User: One tryptophan stands out on the surface of this target, a thioredoxin from Salisediminibacterium. It sits in a strand, with charged residues and greasy loops around it, and a 66-residue helical minibinder is modelled over it. What holds the two together?

Target sequence: MDAIQTMEELQTSVNDHEAYLLLIKTENCSVCEAVEEQINQGVLDEAELPIGKVRLKDIPEVSGEFLVFTSPTLILFLEGKEQWRGSRFVSYDEIIRIMKLWRS
Starting binder sequence: GVTQDDVMEYEDIARMMAIGSAHLIAALQSGEPGAKRLARKLIQFLEIQSRRLDRWLEKIKRKLAQ

Predicted structure:
Amino acid sequence: MDAIQTMEELQTSVNDHEAYLLLIKTENCSVCEAVEEQINQGVLDEAELPIGKVRLKDIPEVSGEFLVFTSPTLILFLEGKEQWRGSRFVSYDEIIRIMKLWRS
Amino acid sequence: GVTQDDVMEYEDIARMMAIGSAHLIAALQSGEPGAKRLARKLIQFLEIQSRRLDRWLEKIKRKLAQ
């Protein structure tokens, strides 16, 4: 999972991959750390997509630019466009299903 | 059948739609610069959540047919 520290890096990651998943996290967020741990342990390996993380304090404008209302927020981009978003309460199965359908 | 994960997924969808709707209404009632751009982004956000809900309902329909 790539650590993204600038808006330029974020936009490059989103625009230069056919598919990209972005984890947006805040300080003092145990749910954010649990989601990151689950992803690092392979819960989304079947999705076969690059994943990056942003700490909101590193790029504060992300909240306004991507309408980030809660933490954590996961955003799936396909061809540089947002196609899905949710929090850890969302089933990882939905992301995997979207990726399988998109590739078929 | 319907699982606890299914319920939690629905609750997340509902929460995101409620938040997005409240922000959209506020933006539509605002005269501030940039309010129209924000409203367009919020409409797109709500369209994403609406598609999530449609997919969730189709999943539930399939589970009920089993």

Advisor: The tryptophan is target W84, and two helices of the binder cover its neighborhood. In helix 2, binder I48 packs on target E82, Q83 and W84, while R52 lies on W84 and hydrogen-bonds to the backbone of R85. F45 and L42 cover the greasy loop around L67 and F69, K41 and R37 pair with E65, and R55 pairs with E94. Helix 1 adds I19 and H23 on F69, M8 on F89, and D12 bonded to S87. Structures and outcomes alike are computed here: the effects are plausible, but nobody has measured them.

User: Start next to the tryptophan. What does I48→R do in trial 1?

Advisor: The edit takes a compact, greasy side chain off E82, Q83 and W84 and puts a long, charged one in its place. It is predicted to weaken binding severely, so I48 stays. The model finds no dependable placement for R48. A likely reason is that a charge is a poor substitute for a hydrophobic side chain in this contact.

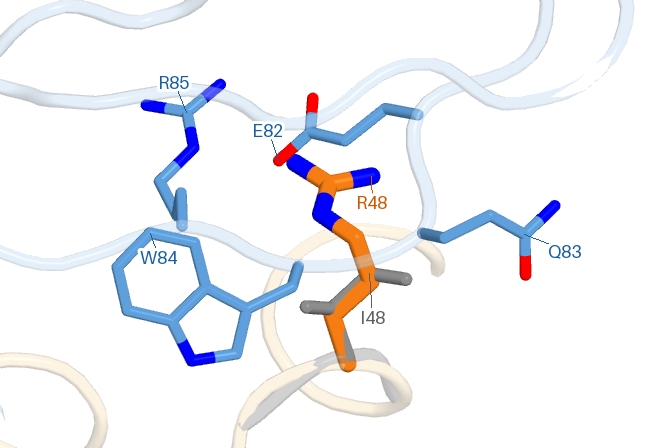
I48→R laid onto the earlier design's pose, with target E82, Q83, W84 and R85 in blue, the old side chain gray and the new one orange. Each close-up shows one of several predicted models, with close polar atoms joined by dashes; only those that persist from model to model count as bonds in the text.

User: Trial 2 moves to helix 1 with M8→V. What is at stake?

Advisor: M8 packs on target F89, and valine is shorter but still hydrophobic. The edit is predicted to be tolerated, with binding about unchanged, and the working design keeps M8. V8 still rests on F89, which probably explains the small effect.

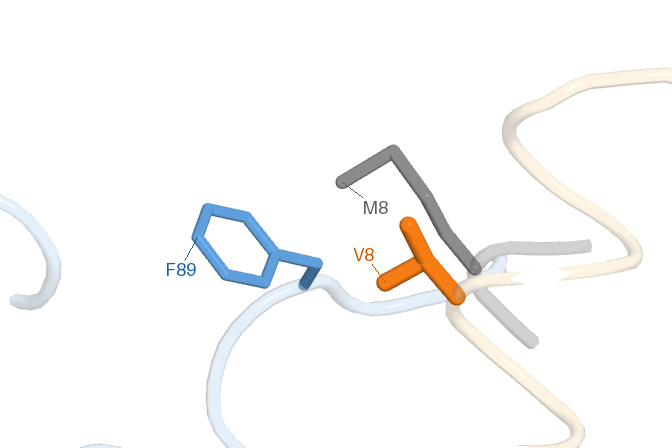
M8→V beside target F89.

User: Trial 3 combines F45→R, R52→K and R55→V, all in helix 2. What were those residues doing?

Advisor: F45 packs on L67, F69 and R85. R52 covers W84 and bonds to the backbone of R85, and R55 forms a salt bridge with E94. Together the edits underperform in silico by a wide margin, and none is kept. No trustworthy pose emerges, so the blame can't be divided. Placing a positive charge at 45, near target R85, may well contribute.

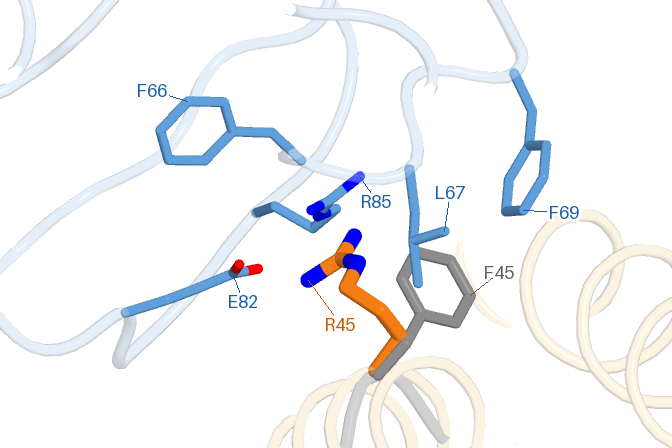
F45→R laid onto the earlier design's pose, with target F66, L67, F69, E82 and R85.

User: And trial 4, with H23→D, L42→M and I48→L?

Advisor: H23 packs on F69, L42 on L67, and I48 on the strand at E82, Q83 and W84. Two of the edits swap one hydrophobic residue for another, while the third brings in an acid. The set is predicted to be highly damaging, and the working design is unchanged. The model can't place the new side chains reliably. An acid facing F69 looks unfavorable, but the trial doesn't show which edit does the harm.

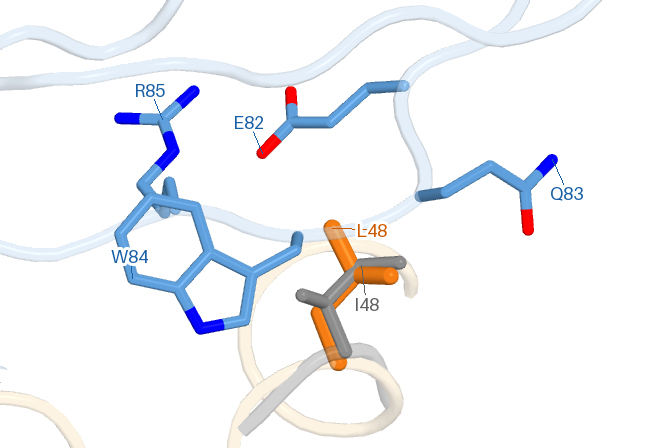
I48→L laid onto the earlier design's pose, with target E82, Q83, W84 and R85.

User: Trial 5 has D12→T, F45→Q and R55→Q. All three new residues are polar and uncharged.

Advisor: They replace an acid bonded to S87, an aromatic ring on L67, F69 and R85, and a base paired with E94. Binding is predicted to weaken greatly, and the edits are dropped. The interface is no longer modelled with confidence. Two charges and one greasy contact go at once, which plausibly costs a lot, though their shares are unknown.

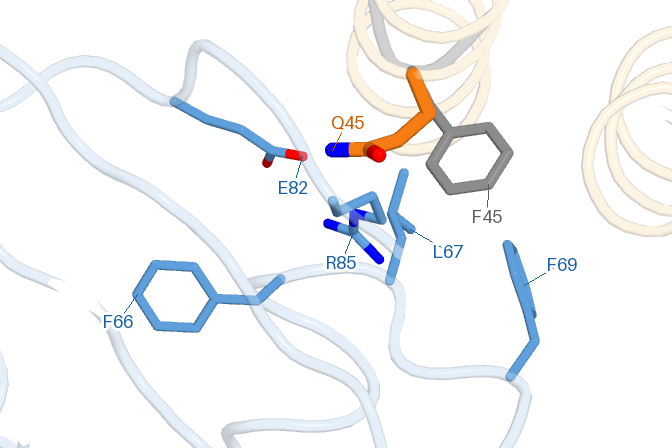
F45→Q laid onto the earlier design's pose, with target F66, L67, F69, E82 and R85.

User: Trial 6 puts I48→R together with M8→L and R52→N. What happens?

Advisor: M8 sits on F89, I48 on E82, Q83 and W84, and R52 on W84 with its bond to the backbone of R85. The trio is predicted to be severely damaging, and the working design stands. Again there is no pose to rely on. I48→R had the same outcome alone in trial 1, so it could account for this result by itself; the other two edits remain unjudged.

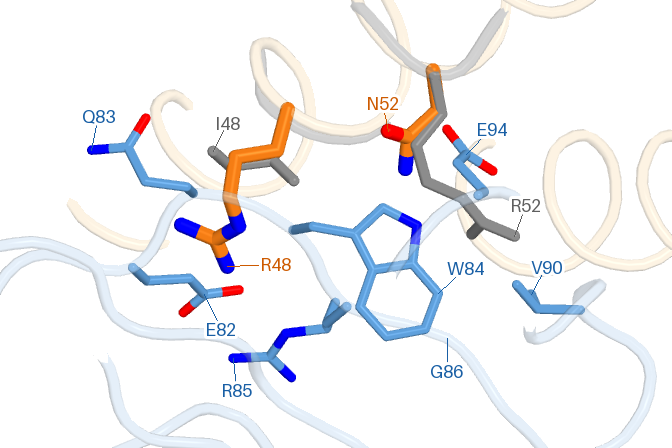
I48→R and R52→N laid onto the earlier design's pose, with target E82, Q83, W84, R85, G86, V90 and E94.

User: Trial 7 is a charge reversal in helix 1, R15→E. Did R15 matter?

Advisor: R15 makes only slight contact with S87 and F89. The edit outperforms the working design in silico by a large margin and is carried forward. E15 forms a salt bridge with target R88, and D5 and E9 now pack on F89. Opposite charges attract, so an acid near R88 probably suits this spot better than another arginine.

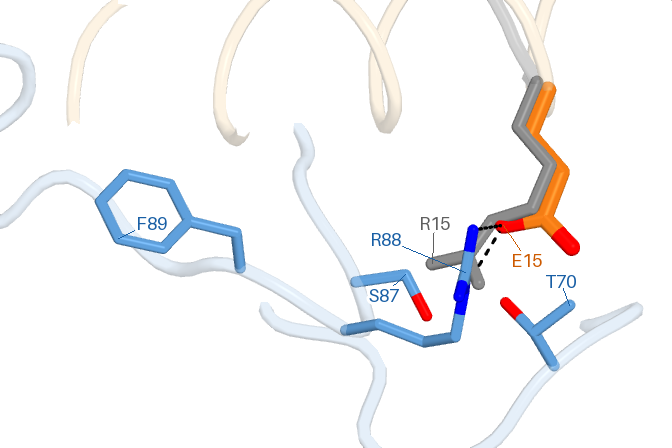
R15→E near target T70, S87, R88 and F89.

User: With E15 in place, trial 8 tests M8→R, L42→I and I48→F. What do the old residues touch?

Advisor: M8 touches F89, L42 touches L67 and F69, and I48 keeps its place on E82, Q83 and W84. The combination is predicted to weaken binding drastically, so all three revert. None of the new side chains gets a dependable position. The contacts don't single out a culprit.

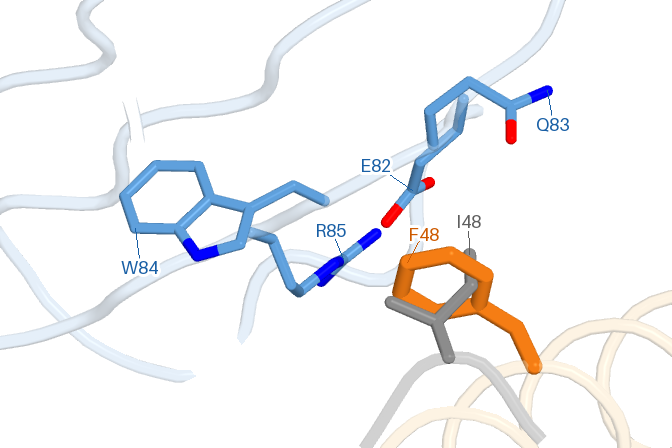
I48→F near target E82, Q83, W84 and R85.

User: Trial 9 is D12→G, K41→F and R51→M. What would be given up?

Advisor: D12 packs on S87 and bonds to the backbone of S87 and R88. K41 bonds to the backbone of E65, and R51 just grazes Q83. The trio is predicted to be very damaging, and the working design keeps its residues. No reliable interface is modelled. Glycine has no side chain to make D12's bonds, and phenylalanine can't offer K41's charge to E65; either loss could matter.

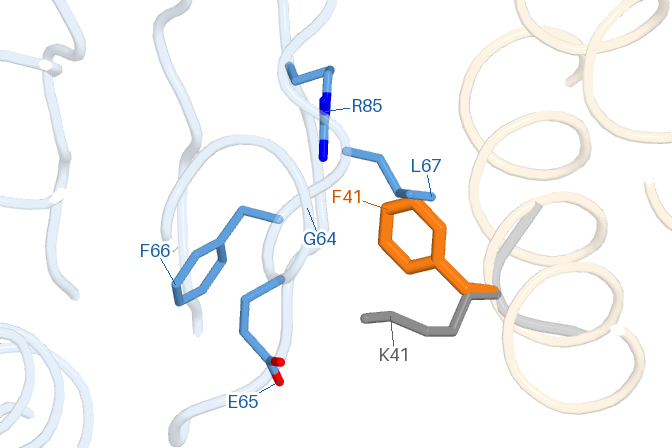
K41→F laid onto the earlier design's pose, with target G64, E65, F66, L67 and R85.

User: Trial 10 keeps the acid at 12 but lengthens it: D12→E, alone.

Advisor: D12 has the S87 and R88 contacts just described. The edit underperforms in silico, a plain loss, and D12 stays. Yet E12 keeps those bonds and adds one to the backbone of F89. Elsewhere, Q49 loses its bond to the backbone of R85, and R52 no longer packs on W84. Those losses may outweigh the local gain.

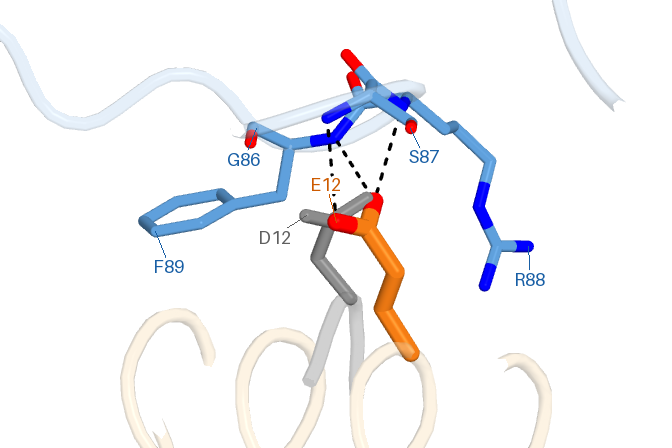
D12→E near target G86, S87, R88 and F89.

User: Trial 11 swaps one ring for another, H23→F. What does H23 contact?

Advisor: It packs on target F69. The edit is predicted to be damaging, and heavily so; H23 remains. The model gives F23 no settled position. Aromatic character alone evidently isn't enough here, but the contacts don't say why.

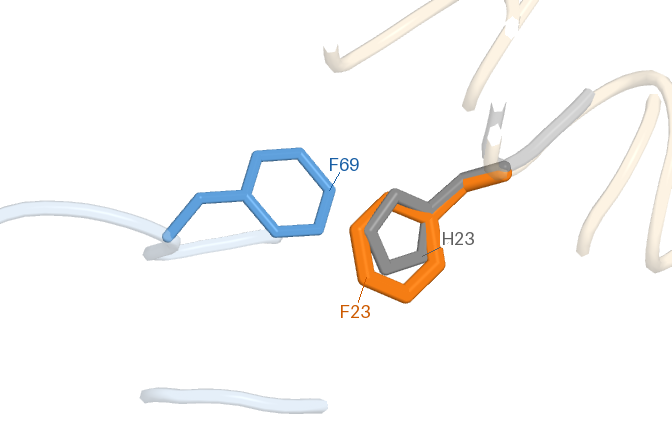
H23→F laid onto the earlier design's pose, with target F69.

User: Trial 12 returns to 48 with I48→M and nothing else. Both residues are hydrophobic.

Advisor: I48 still covers E82, Q83 and W84. Even so, the edit is predicted to weaken binding very strongly, and isoleucine stays. M48 has no confident placement. Since methionine is greasy too, side-chain shape probably matters here as well as hydrophobicity.

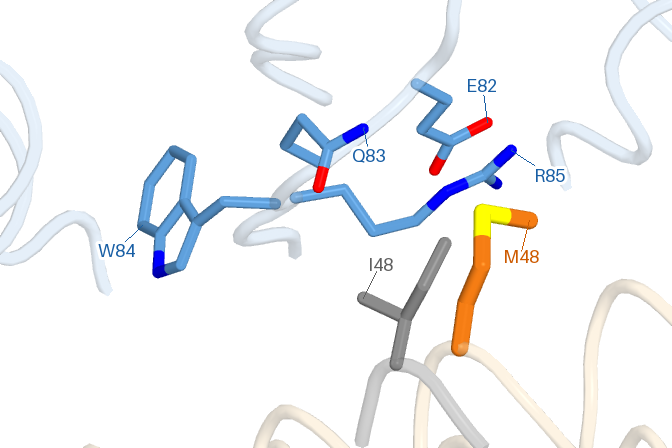
I48→M near target E82, Q83, W84 and R85.

User: Trial 13 brings back D12→E, now with Q44→N and F45→Y. Where do those two sit?

Advisor: Both are in helix 2. Q44 has no steady contact with the target, while F45 lies on L67, F69 and R85. The trio is predicted to strengthen binding, and all three edits join the working design. E12 bonds to the backbone of S87, R88 and F89, and Y45 keeps every contact F45 had, though D5 and E9 come off F89. D12→E was unfavorable alone, so its partners or the combination must matter; which one is unresolved.

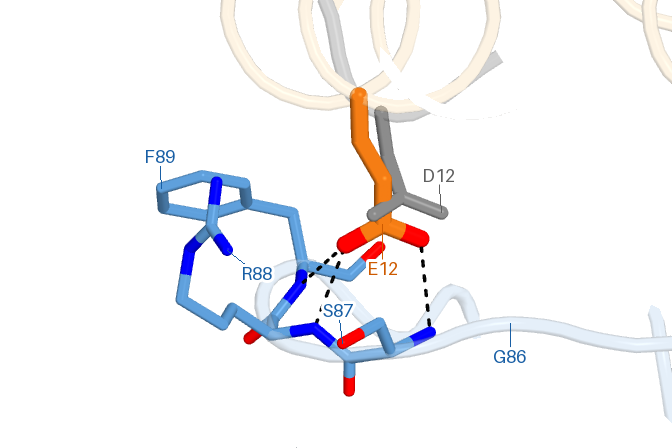
D12→E near target G86, S87, R88 and F89.

User: Trial 14 is M16→Q in helix 1. What does M16 do?

Advisor: It packs on target R85. The edit is predicted to be damaging, to a moderate degree, and M16 stays. Q16 gains a hydrogen bond to T70, but Q49 and R52 both lose their bonds to the backbone of R85, and L42 leaves F69. One new polar contact probably doesn't repay those losses.

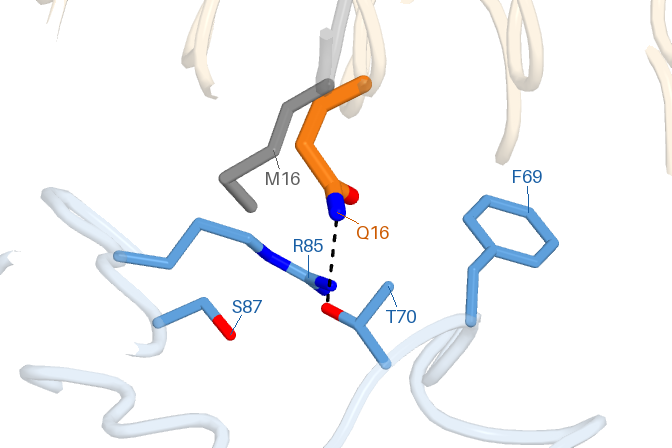
M16→Q near target F69, T70, R85 and S87.

User: And trial 15, Q49→Y, on the other helix?

Advisor: Q49 bonds to the backbone of R85. The edit is predicted to be advantageous and enters the working design. Y49 packs on R85 instead, M16 reaches T70, and R55 reaches R97, although E12 gives up its bonds at R88 and F89. An aromatic ring can pack broadly against an arginine side chain, a likely source of the gain.

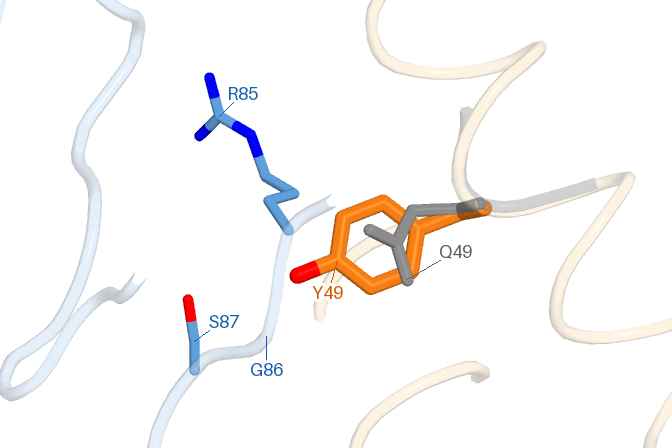
Q49→Y near target R85, G86 and S87.

User: Trial 16 makes E12→D, Y45→F and E32→S. Two of those restore starting residues.

Advisor: Yes. E12 packs on S87 and bonds to its backbone, Y45 covers L67, F69 and R85, and E32, in the loop, has no steady contact. The set underperforms in silico, clearly but not drastically, and is not adopted. D12 shifts to R88 and F89, F45 keeps Y45's contacts, and M16 loses T70. That is consistent with E12 and Y45 working well together, but E32→S came along, so it isn't proof.

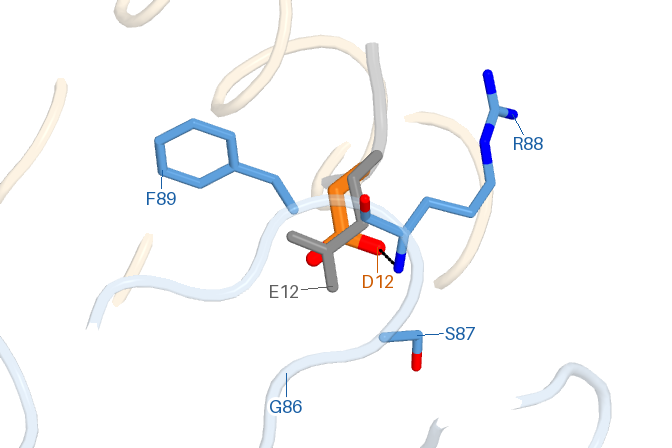
E12→D near target G86, S87, R88 and F89.

User: Which design comes out on top?

Advisor: The one from trial 15. It carries D12→E, R15→E, Q44→N, F45→Y and Q49→Y, and is predicted to bind far better than the start.

Final binder sequence: GVTQDDVMEYEEIAEMMAIGSAHLIAALQSGEPGAKRLARKLINYLEIYSRRLDRWLEKIKRKLAQ

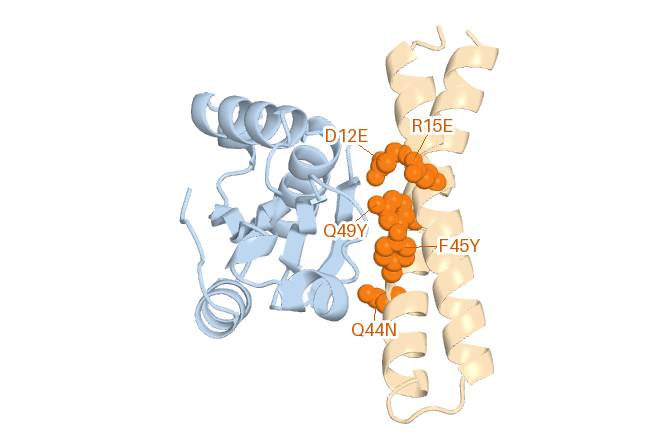
The whole modelled complex, target pale blue and binder pale orange, with the side chains that differ from the start as orange spheres.

User: So what does this target want from a binder?

Advisor: The predictions favor a hydrophobic center ringed by matched charges. At 48, on E82, Q83 and W84, keep isoleucine: arginine and methionine each failed alone, and leucine and phenylalanine failed in combinations. At 45, over L67, F69 and R85, favor an aromatic; arginine and glutamine appeared only in losing sets. Position 49 favors tyrosine against R85, and 16 favors methionine over glutamine.

Around F69, keep H23, since phenylalanine fails there. I19 also packs on F69 but was never varied. L42 is best left alone, though its substitutes were tested only in groups. At 8, on F89, methionine and valine looked equivalent in the starting design.

For charge, put an acid at 15 to meet R88, and avoid arginine there. An acid also suits 12, near S87, but whether aspartate or glutamate is better depends on the other residues. Bases at 37 and 41 fit E65, and arginines at 52 and 55 serve W84, the backbone of R85, and E94. The evidence for those four is mostly their contacts: 37 was never varied, and the others changed only alongside other edits.